# Designing a minibinder for an RNA polymerase sigma-70 factor

The binder covers a largely helical surface of the RNA polymerase sigma-70 factor from Erythrobacteraceae, where nonpolar and aromatic side chains lie among many arginines. It is a 63-residue minibinder that lays two helices against this surface.

Target sequence: MTKSMPSSRTRRPGEQPSSAALYDEWLVMMAKGGEASAAQRLYQRWNPRLARAARRYGMADEEARDLAQECWLAIFKGLNRLRDPKQFRAYAFAVLHRRGSDHLRKSLRERDALAEHSREQDAPVPENLSERAAIAQAFKALPADQRLAAHLHFVEGLTLREIAQVQGVPDGTAKSRIFNARRKLKAALGPNR

Starting binder: DLEAFISSLQSMYLEEELAAVERAYDKAKAVNASGNSTPIDRMEEKLYKRDARSLRKQLRALQ

Predicted complex (target, then binder):
Amino acid sequence: MTKSMPSSRTRRPGEQPSSAALYDEWLVMMAKGGEASAAQRLYQRWNPRLARAARRYGMADEEARDLAQECWLAIFKGLNRLRDPKQFRAYAFAVLHRRGSDHLRKSLRERDALAEHSREQDAPVPENLSERAAIAQAFKALPADQRLAAHLHFVEGLTLREIAQVQGVPDGTAKSRIFNARRKLKAALGPNR
Amino acid sequence: DLEAFISSLQSMYLEEELAAVERAYDKAKAVNASGNSTPIDRMEEKLYKRDARSLRKQLRALQ
Repeated sequence: MTKSMPSSRTRRPGEQPSSAALYDEWLVMMAKGGEASAAQRLYQRWNPRLARAARRYGMADEEARDLAQECWLAIFKGLNRLRDPKQFRAYAFAVLHRRGSDHLRKSLRERDALAEHSREQDAPVPENLSERAAIAQAFKALPADQRLAAHLHFVEGLTLREIAQVQGVPDGTAKSRIFNARRKLKAALGPNR
Repeated sequence: DLEAFISSLQSMYLEEELAAVERAYDKAKAVNASGNSTPIDRMEEKLYKRDARSLRKQLRALQ
């Protein structure tokens, strides 16, 4: 029988962040210093998260990848103004939020203009959904601000304070968006046994 | 219920993330085996191995 010992994780509250978080902080510092390999590694580690979050702005996978790529130009152009490397993920998602919100606003205007001059075609209503499709459908039912907050919180693991920073709102507003998102998701999927 | 739904959602994305980290681990391992690796490459192999362990633990906790 092997000896049972406490994990090598922190034993005190508020101790060091994870190895992954420390590595990202280091990559940010090196990228701010002009190290191209650090910038490339930061991109490789974070681009999948930005691309999947981009889909929450009402765009297909290809457009979401294009939006994420556009965001990286802005992220690196503004990186020297980021004073605290610990804030990188909130910073990166804030860049995505601003550009994704602009994209969503343009898309809505184009749809409104087309509806004025042409008939909008209704999409078929799904009758049977896989779990993945049901989750995607439930997220689409959320208002955009709640949908983005819920994704950032439940999928990307951002704190309420970070979400408030990303969306440019008070902490209480971010909390309310998460609460309302949870309520609507529950209503859309119903109780499961 | 809502908590079961959230757990299912989180599991789905954690599985996706785990697959990506495992691919990154395999890539770092191959670079290090080539004999042309840097200290950063060697650190990344250890990091991705640890990340994969952490993600597997998180997935088990949601079950």

All structures and effects on binding here are computed rather than measured, and they may be mistaken. Each trial makes substitutions in the binder, starting from the current lead, the best design so far.

## Contacts along both helices

Trial 1. What does E3R+E44D+L47K do? Binder Glu3 pairs with target Arg182, Glu44 engages target Tyr23 and Arg41, and Leu47 rests against target Ser19 and Tyr23.

Result: The combination is predicted to impair binding severely, and no reliable complex emerges. Disrupted salt bridges and added positive charge near arginines are plausible causes.

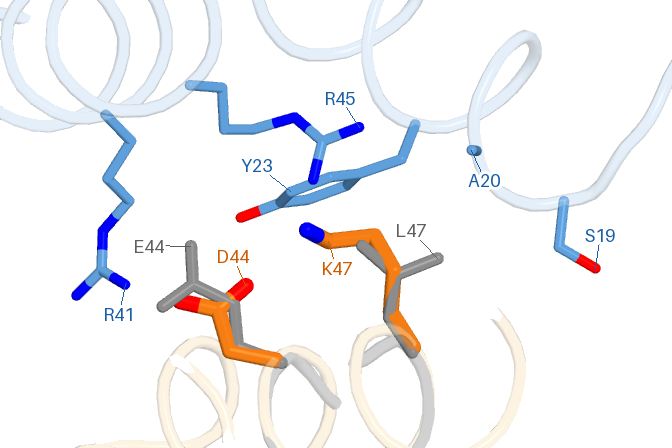
E44D and L47K are laid onto the earlier design's pose near target Tyr23 and Arg41, with old side chains gray, new ones orange and target residues blue. Only one of the repeated predictions is pictured each time, with dashes for its possible hydrogen bonds; the description keeps to bonds found in a majority of the models.

Trial 2. How does Q10D+D51I fare? Binder Gln10, in helix 1, hydrogen-bonds to the backbone of target Phe154, while Asp51, in helix 2, grazes target Ala20 and Arg45.

Result: It comes out far behind in the prediction. The binder's placement is uncertain, and either substitution could be responsible.

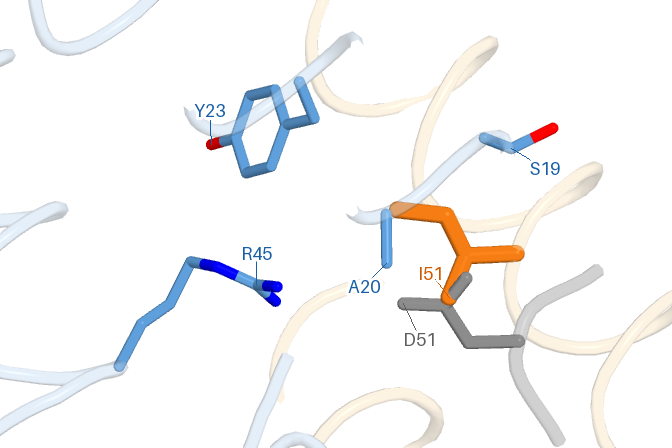
D51I is shown with target Ala20 and Arg45.

Trial 3. What follows from L9M+Y13H in helix 1? Binder Leu9 nestles among target Ile135, Phe139 and Val155. Tyr13 touches target Arg52 and Val155 and hydrogen-bonds to Arg56.

Result: The pair is expected to hurt greatly, leaving no dependable binding mode. Flexible methionine and smaller, polar histidine may fit this nonpolar patch poorly.

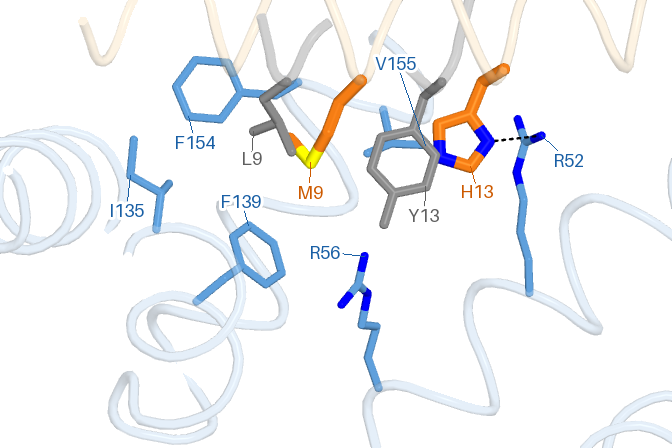
L9M and Y13H appear with target Arg56, Ile135, Phe139 and Val155.

Trial 4. What is the effect of F5V+Q10F+K57E? Binder Phe5 lies against target Ile135, Leu185 and Leu189, Gln10 bonds to the target backbone, and Lys57 has no lasting partner.

Result: The set is predicted to diminish binding sharply, and the binder cannot be placed with confidence. A bulky ring may not suit position 10, though its effect is not isolated.

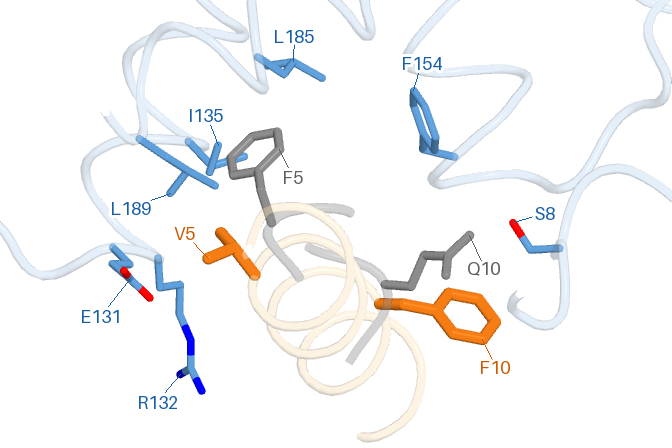
F5V and Q10F are drawn with target Ile135, Phe154 and Leu185.

Trial 5. Where does F5A+S8I+D51E land? Binder Phe5 covers target Ile135, Leu185 and Leu189, Ser8 hydrogen-bonds to target Glu131, and Asp51 scarcely reaches target Arg45.

Result: It comes out ahead in the prediction and becomes the current lead. Ala5 still touches target Ile135, Ile8 lies across target Glu131, Arg132 and Ile135, and Glu51 forms a salt bridge with target Arg45. Glutamate's extra methylene probably supplies the reach for that bridge.

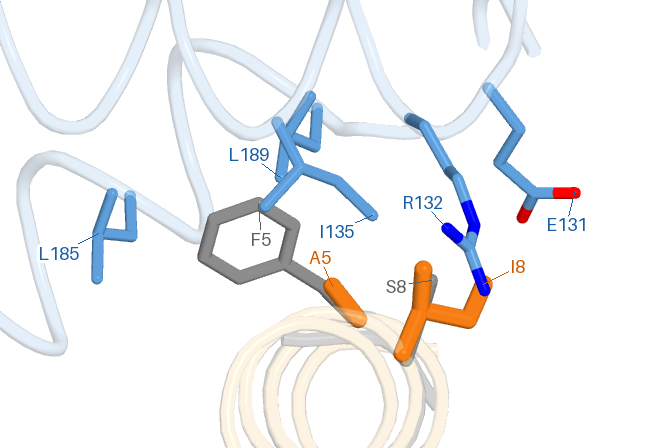
F5A and S8I are shown beside target Glu131, Arg132 and Ile135.

## Helix 1 and the nonpolar patch

Trial 6. What does Y13M change? Binder Tyr13 now touches target Arg52, His151 and Val155 and hydrogen-bonds to Arg56.

Result: The substitution is predicted to be neutral and is not kept. Met13 retains target Arg52 and Val155, and binder Glu16 replaces Glu17 as the partner of Arg52. A sizeable nonpolar side chain apparently suffices without the hydrogen bond.

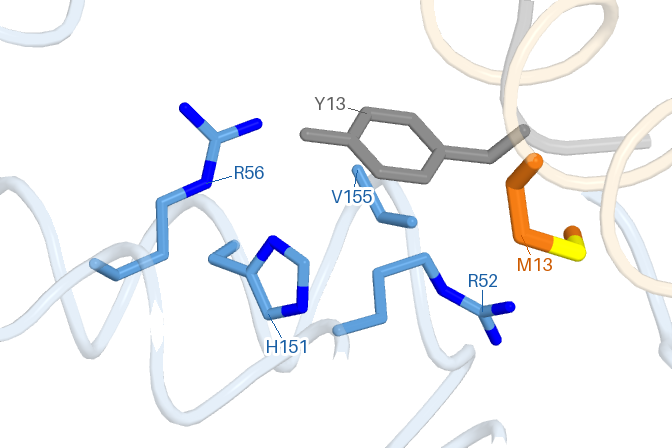
Y13M appears among target Arg52, Arg56, His151 and Val155.

Trial 7. How does I8S+Q10E+Y13S compare? Binder Ile8 meets target Glu131, Arg132 and Ile135, Gln10 bonds to target Phe154, and Tyr13 reaches target Arg56 and Val155.

Result: These substitutions are predicted to be strongly deleterious, with no trustworthy arrangement of the chains. Two small serines probably give up packing, and the new acid may add to the cost.

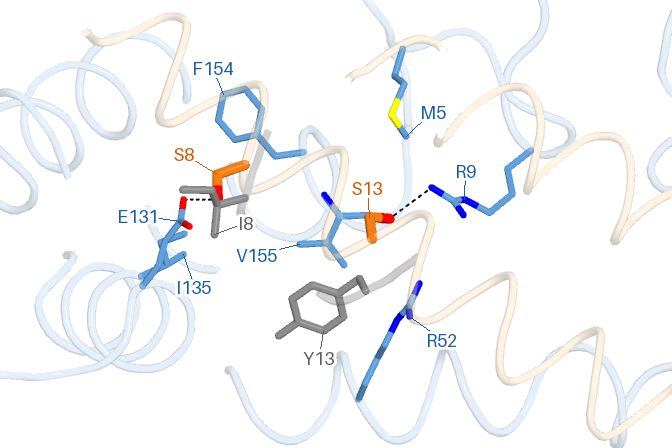
I8S and Y13S are drawn with target Arg52, Glu131, Ile135 and Val155.

Trial 8. What happens with A5F+I8S+D41E? Binder Ala5 and Ile8 share target Ile135, while binder Asp41, in helix 2, forms a salt bridge with target Arg41.

Result: The variant comes out about level in the prediction, so the current lead stays. Phe5 contacts target Arg132 and Ile135, Ser8 and Glu41 hardly engage, and binder Leu9 and Met12 lose packing. The restored ring may offset those losses.

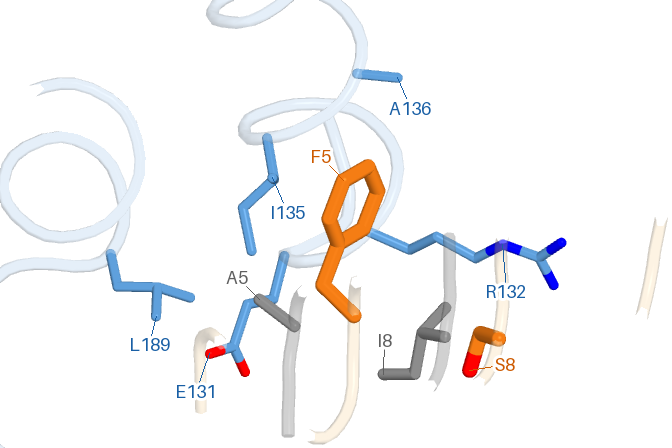
A5F and I8S are shown near target Glu131, Arg132 and Ile135.

## Helix 2 and the aromatic patch

Trial 9. What comes of A5T+I40E+L47Y? Binder Ala5 touches target Ile135, Ile40 leans on target Trp26 and Arg41, and Leu47 covers target Ser19, Ala20 and Tyr23.

Result: The changes are predicted to impair binding greatly. The binder shifts, with Thr5 moving onto target Leu185, Lys186 and Leu189. Glu40 only brushes its partners, and although Tyr47 stays on target Tyr23, binder Glu44 loses its hydrogen bond there. A carboxylate probably replaces isoleucine poorly against tryptophan, and the larger Tyr47 may contribute to the shift.

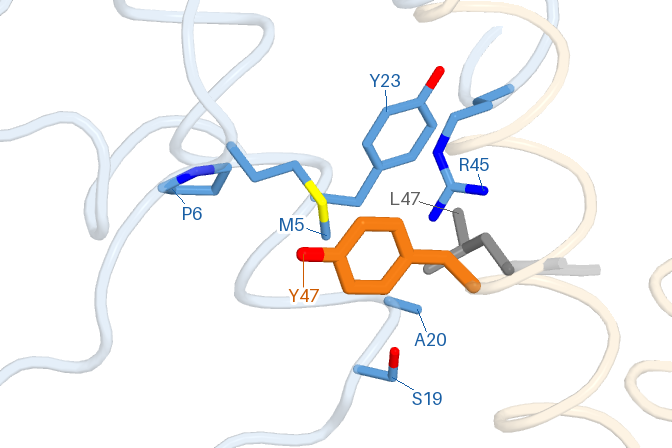
L47Y appears with target Ser19, Ala20 and Tyr23.

Trial 10. What does D1V+E16W+L47R do? Binder Asp1 skims target Leu189 and Gly190, Glu16 lightly touches target Arg52, and Leu47 sits against target Tyr23.

Result: This variant falls far behind in the prediction and has no reliable placement. As in trial 1, a positive charge at position 47 may be unwelcome near target Arg45, but neither trial tests it alone.

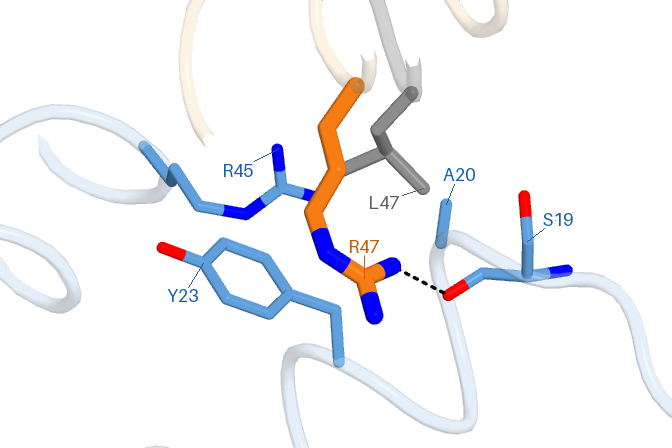
L47R is drawn with target Ser19, Tyr23 and Arg45.

## Side-chain and backbone contacts of helix 1

Trial 11. How does I8V fare? Binder Ile8 spans target Glu131, Arg132 and Ile135.

Result: It is expected to make little difference and is not adopted. Val8 keeps target Glu131 and Ile135 but loses Arg132, suggesting that this contact is dispensable.

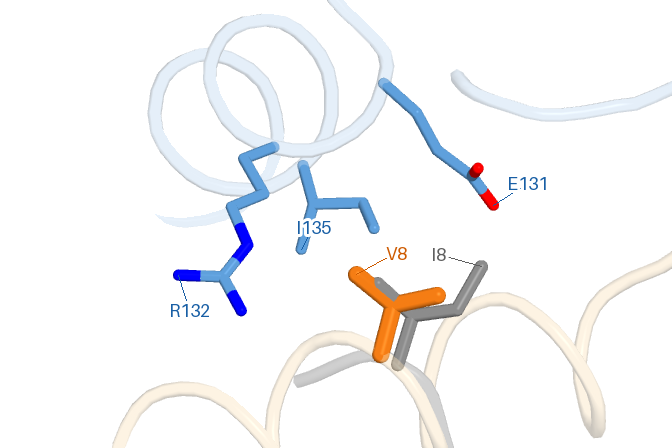
I8V is shown against target Glu131, Arg132 and Ile135.

Trial 12. What does Q10D do alone? Binder Gln10 hydrogen-bonds to the backbone of target Phe154.

Result: It is predicted to diminish binding drastically, and no convincing complex remains. Aspartate is shorter, negatively charged and unable to donate a side-chain hydrogen bond, so it may sit badly near backbone oxygens. This substitution could by itself account for trial 2.

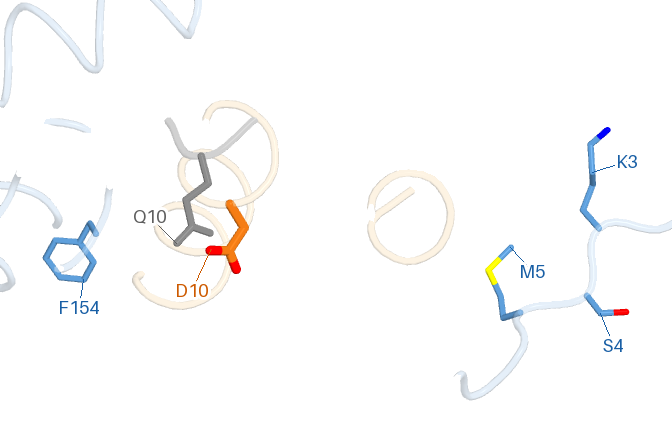
Q10D appears with target Phe154 and Met5.

Trial 13. What is the effect of Q10K+R50Y? Binder Gln10 bonds to target Phe154, and Arg50, in helix 2, hydrogen-bonds to target Ser19.

Result: The pair is predicted to be neutral, leaving the current lead in place. Lys10 only grazes target Phe154, and Tyr50 has no stable contact. Losing the hydrogen bond therefore seems insufficient to explain Q10D, and aspartate's charge or shortness is the likelier problem.

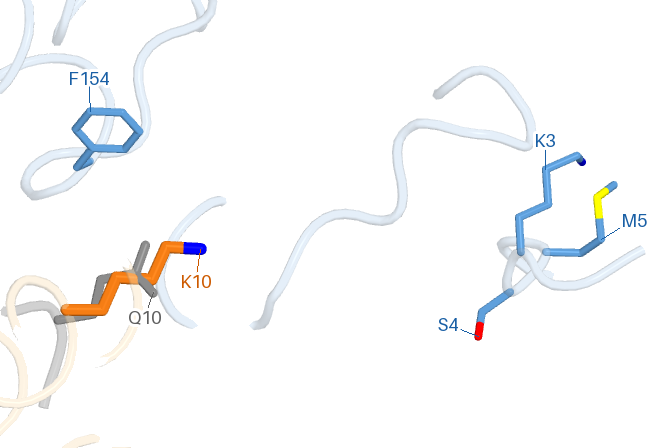
Q10K is drawn with target Phe154 and Met5.

## The charged side of helix 2

Trial 14. What follows from D41R? Binder Asp41 forms a salt bridge with target Arg41.

Result: The reversal is expected to hurt. The new arginine lies close to the target's, and binder Glu15 and Glu17 lose salt bridges to target Arg132 and Arg52, respectively. Repulsion is the likely cause, since glutamate was tolerated without the bridge in trial 8.

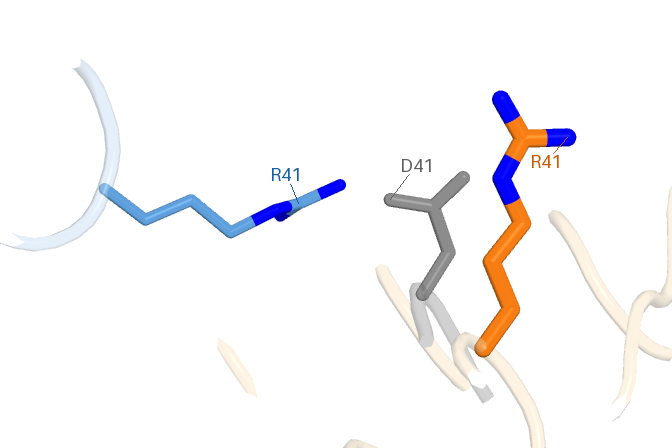
Binder substitution D41R is shown beside target Arg41.

Trial 15. How does E51D compare? Binder Glu51 pairs with target Arg45.

Result: The shorter acid comes out behind in the prediction. Asp51 hardly reaches target Ala20 or Arg45, and the salt bridge disappears. This reversion isolates part of trial 5 and suggests that length matters even when charge is unchanged.

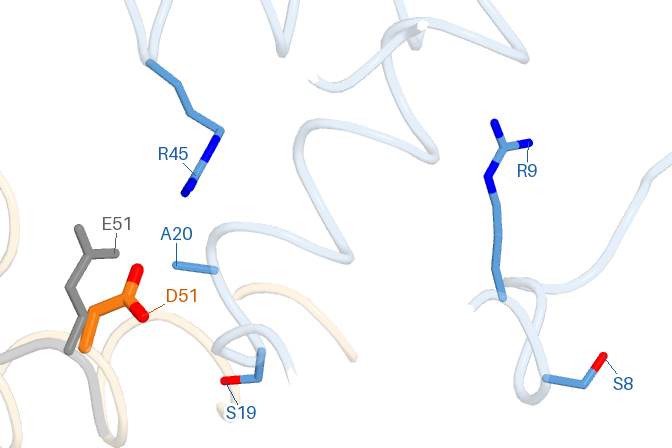
E51D appears with target Ala20 and Arg45.

## Packing across the two helices

Trial 16. What does L2Y change? Near the start of helix 1, binder Leu2 rests on target Arg182, Leu185 and Lys186.

Result: Tyrosine is predicted to improve binding and joins the current lead. Tyr2 lies against target Lys186, while binder Asp1 gains contact with target Arg193, and binder Ala5 with target Leu185 and Leu189. The benefit may come from reseating this end of the helix.

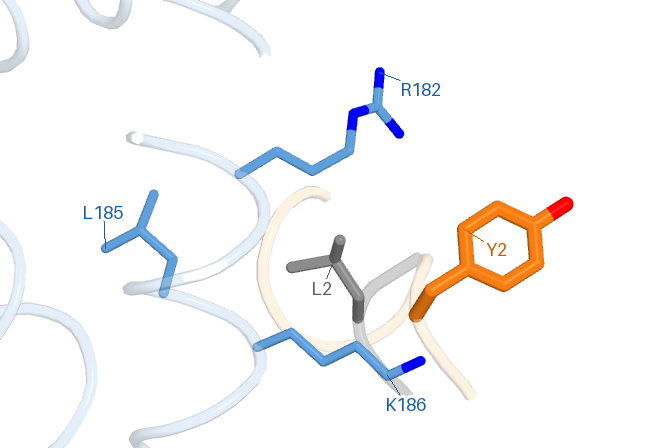
L2Y is drawn with target Arg182, Leu185 and Lys186.

Trial 17. Where does Y13S+D41Y land? Binder Tyr13 now touches target Phe139 and Val155 and bonds to Arg56, while binder Asp41 pairs with target Arg41.

Result: Together they are predicted to be deleterious. Ser13 touches target Val155 and makes a backbone hydrogen bond with Arg52, and Tyr41 leans on target Arg41 without a salt bridge. Lost bulk and charge probably outweigh the packing gained elsewhere.

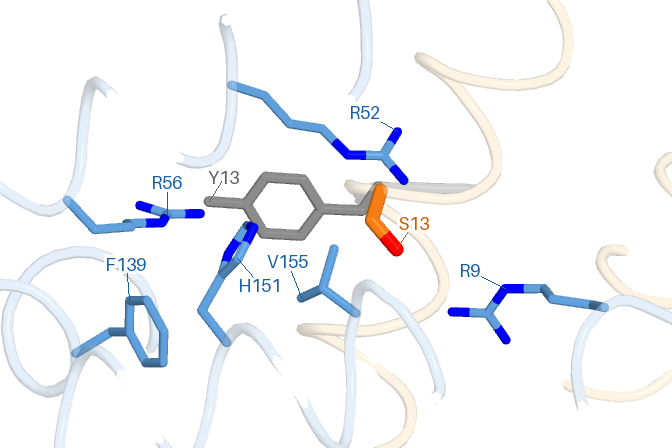
Y13S is shown among target Arg52, Arg56, Phe139 and Val155.

Trial 18. What happens with I40V+L47I? Binder Ile40 contacts target Trp26 and Arg41, and Leu47 covers target Ser19, Ala20 and Tyr23.

Result: The pair is predicted to boost binding, and both substitutions are kept. Val40 adds target Tyr23 to the old partners, while Ile47 keeps those of leucine. The fit around that ring may be closer, though neither substitution can be credited alone.

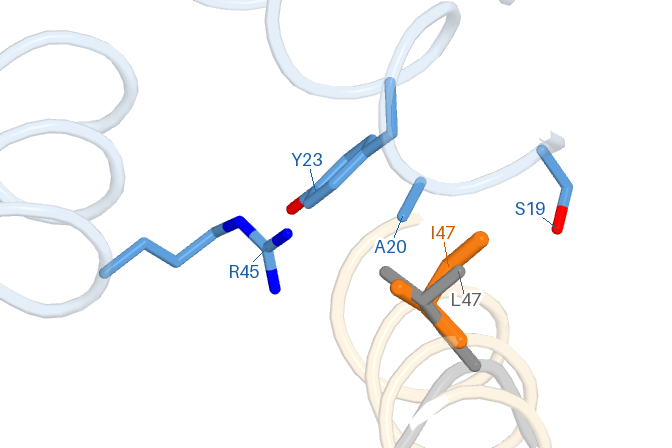
L47I appears with target Ser19, Ala20 and Tyr23.

## What this target wants from a binder

The best design overall carries L2Y+F5A+S8I+I40V+L47I+D51E. It comes out far ahead of the starting binder in the prediction, with a confidently modelled interface.

Final binder: DYEAAISILQSMYLEEELAAVERAYDKAKAVNASGNSTPVDRMEEKIYKREARSLRKQLRALQ

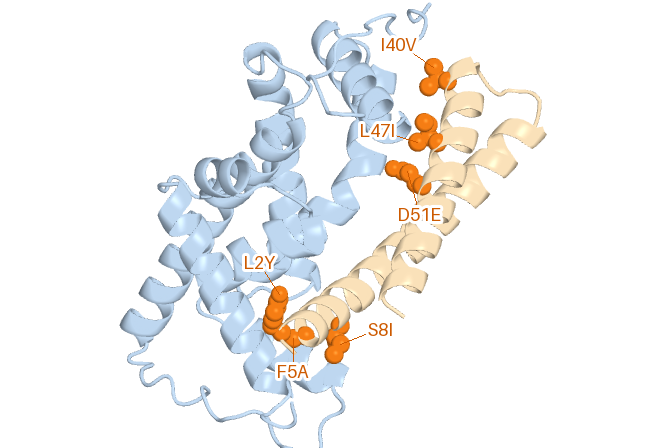
The whole final complex shows the target in pale blue and the binder in pale orange, with side chains that differ from the start as orange spheres.

On helix 1, the predictions favor nonpolar packing around target Ile135, Phe139 and Val155, with Leu9 retained and a sizeable side chain, tyrosine or methionine, at position 13. Tyrosine is preferred to leucine at position 2, while positions 5 and 8 accept several combinations. Glutamine suits position 10 beside target Phe154, and lysine appears tolerated. Binder Glu15, Glu16 and Glu17 pair with the surrounding target arginines.

On helix 2, the predictions favor compact, branched nonpolar residues at positions 40 and 47, around target Tyr23 and Trp26. They also favor keeping the acids at positions 41 and 44 opposite target Arg41, and a glutamate at 51 long enough to reach target Arg45.

The clearest things to avoid, each predicted to impair binding on its own, are aspartate at binder position 10 or 51 and arginine at 41. Serine at 13 and charged residues at 40 or 47 also look unfavorable, although they appear only alongside other substitutions.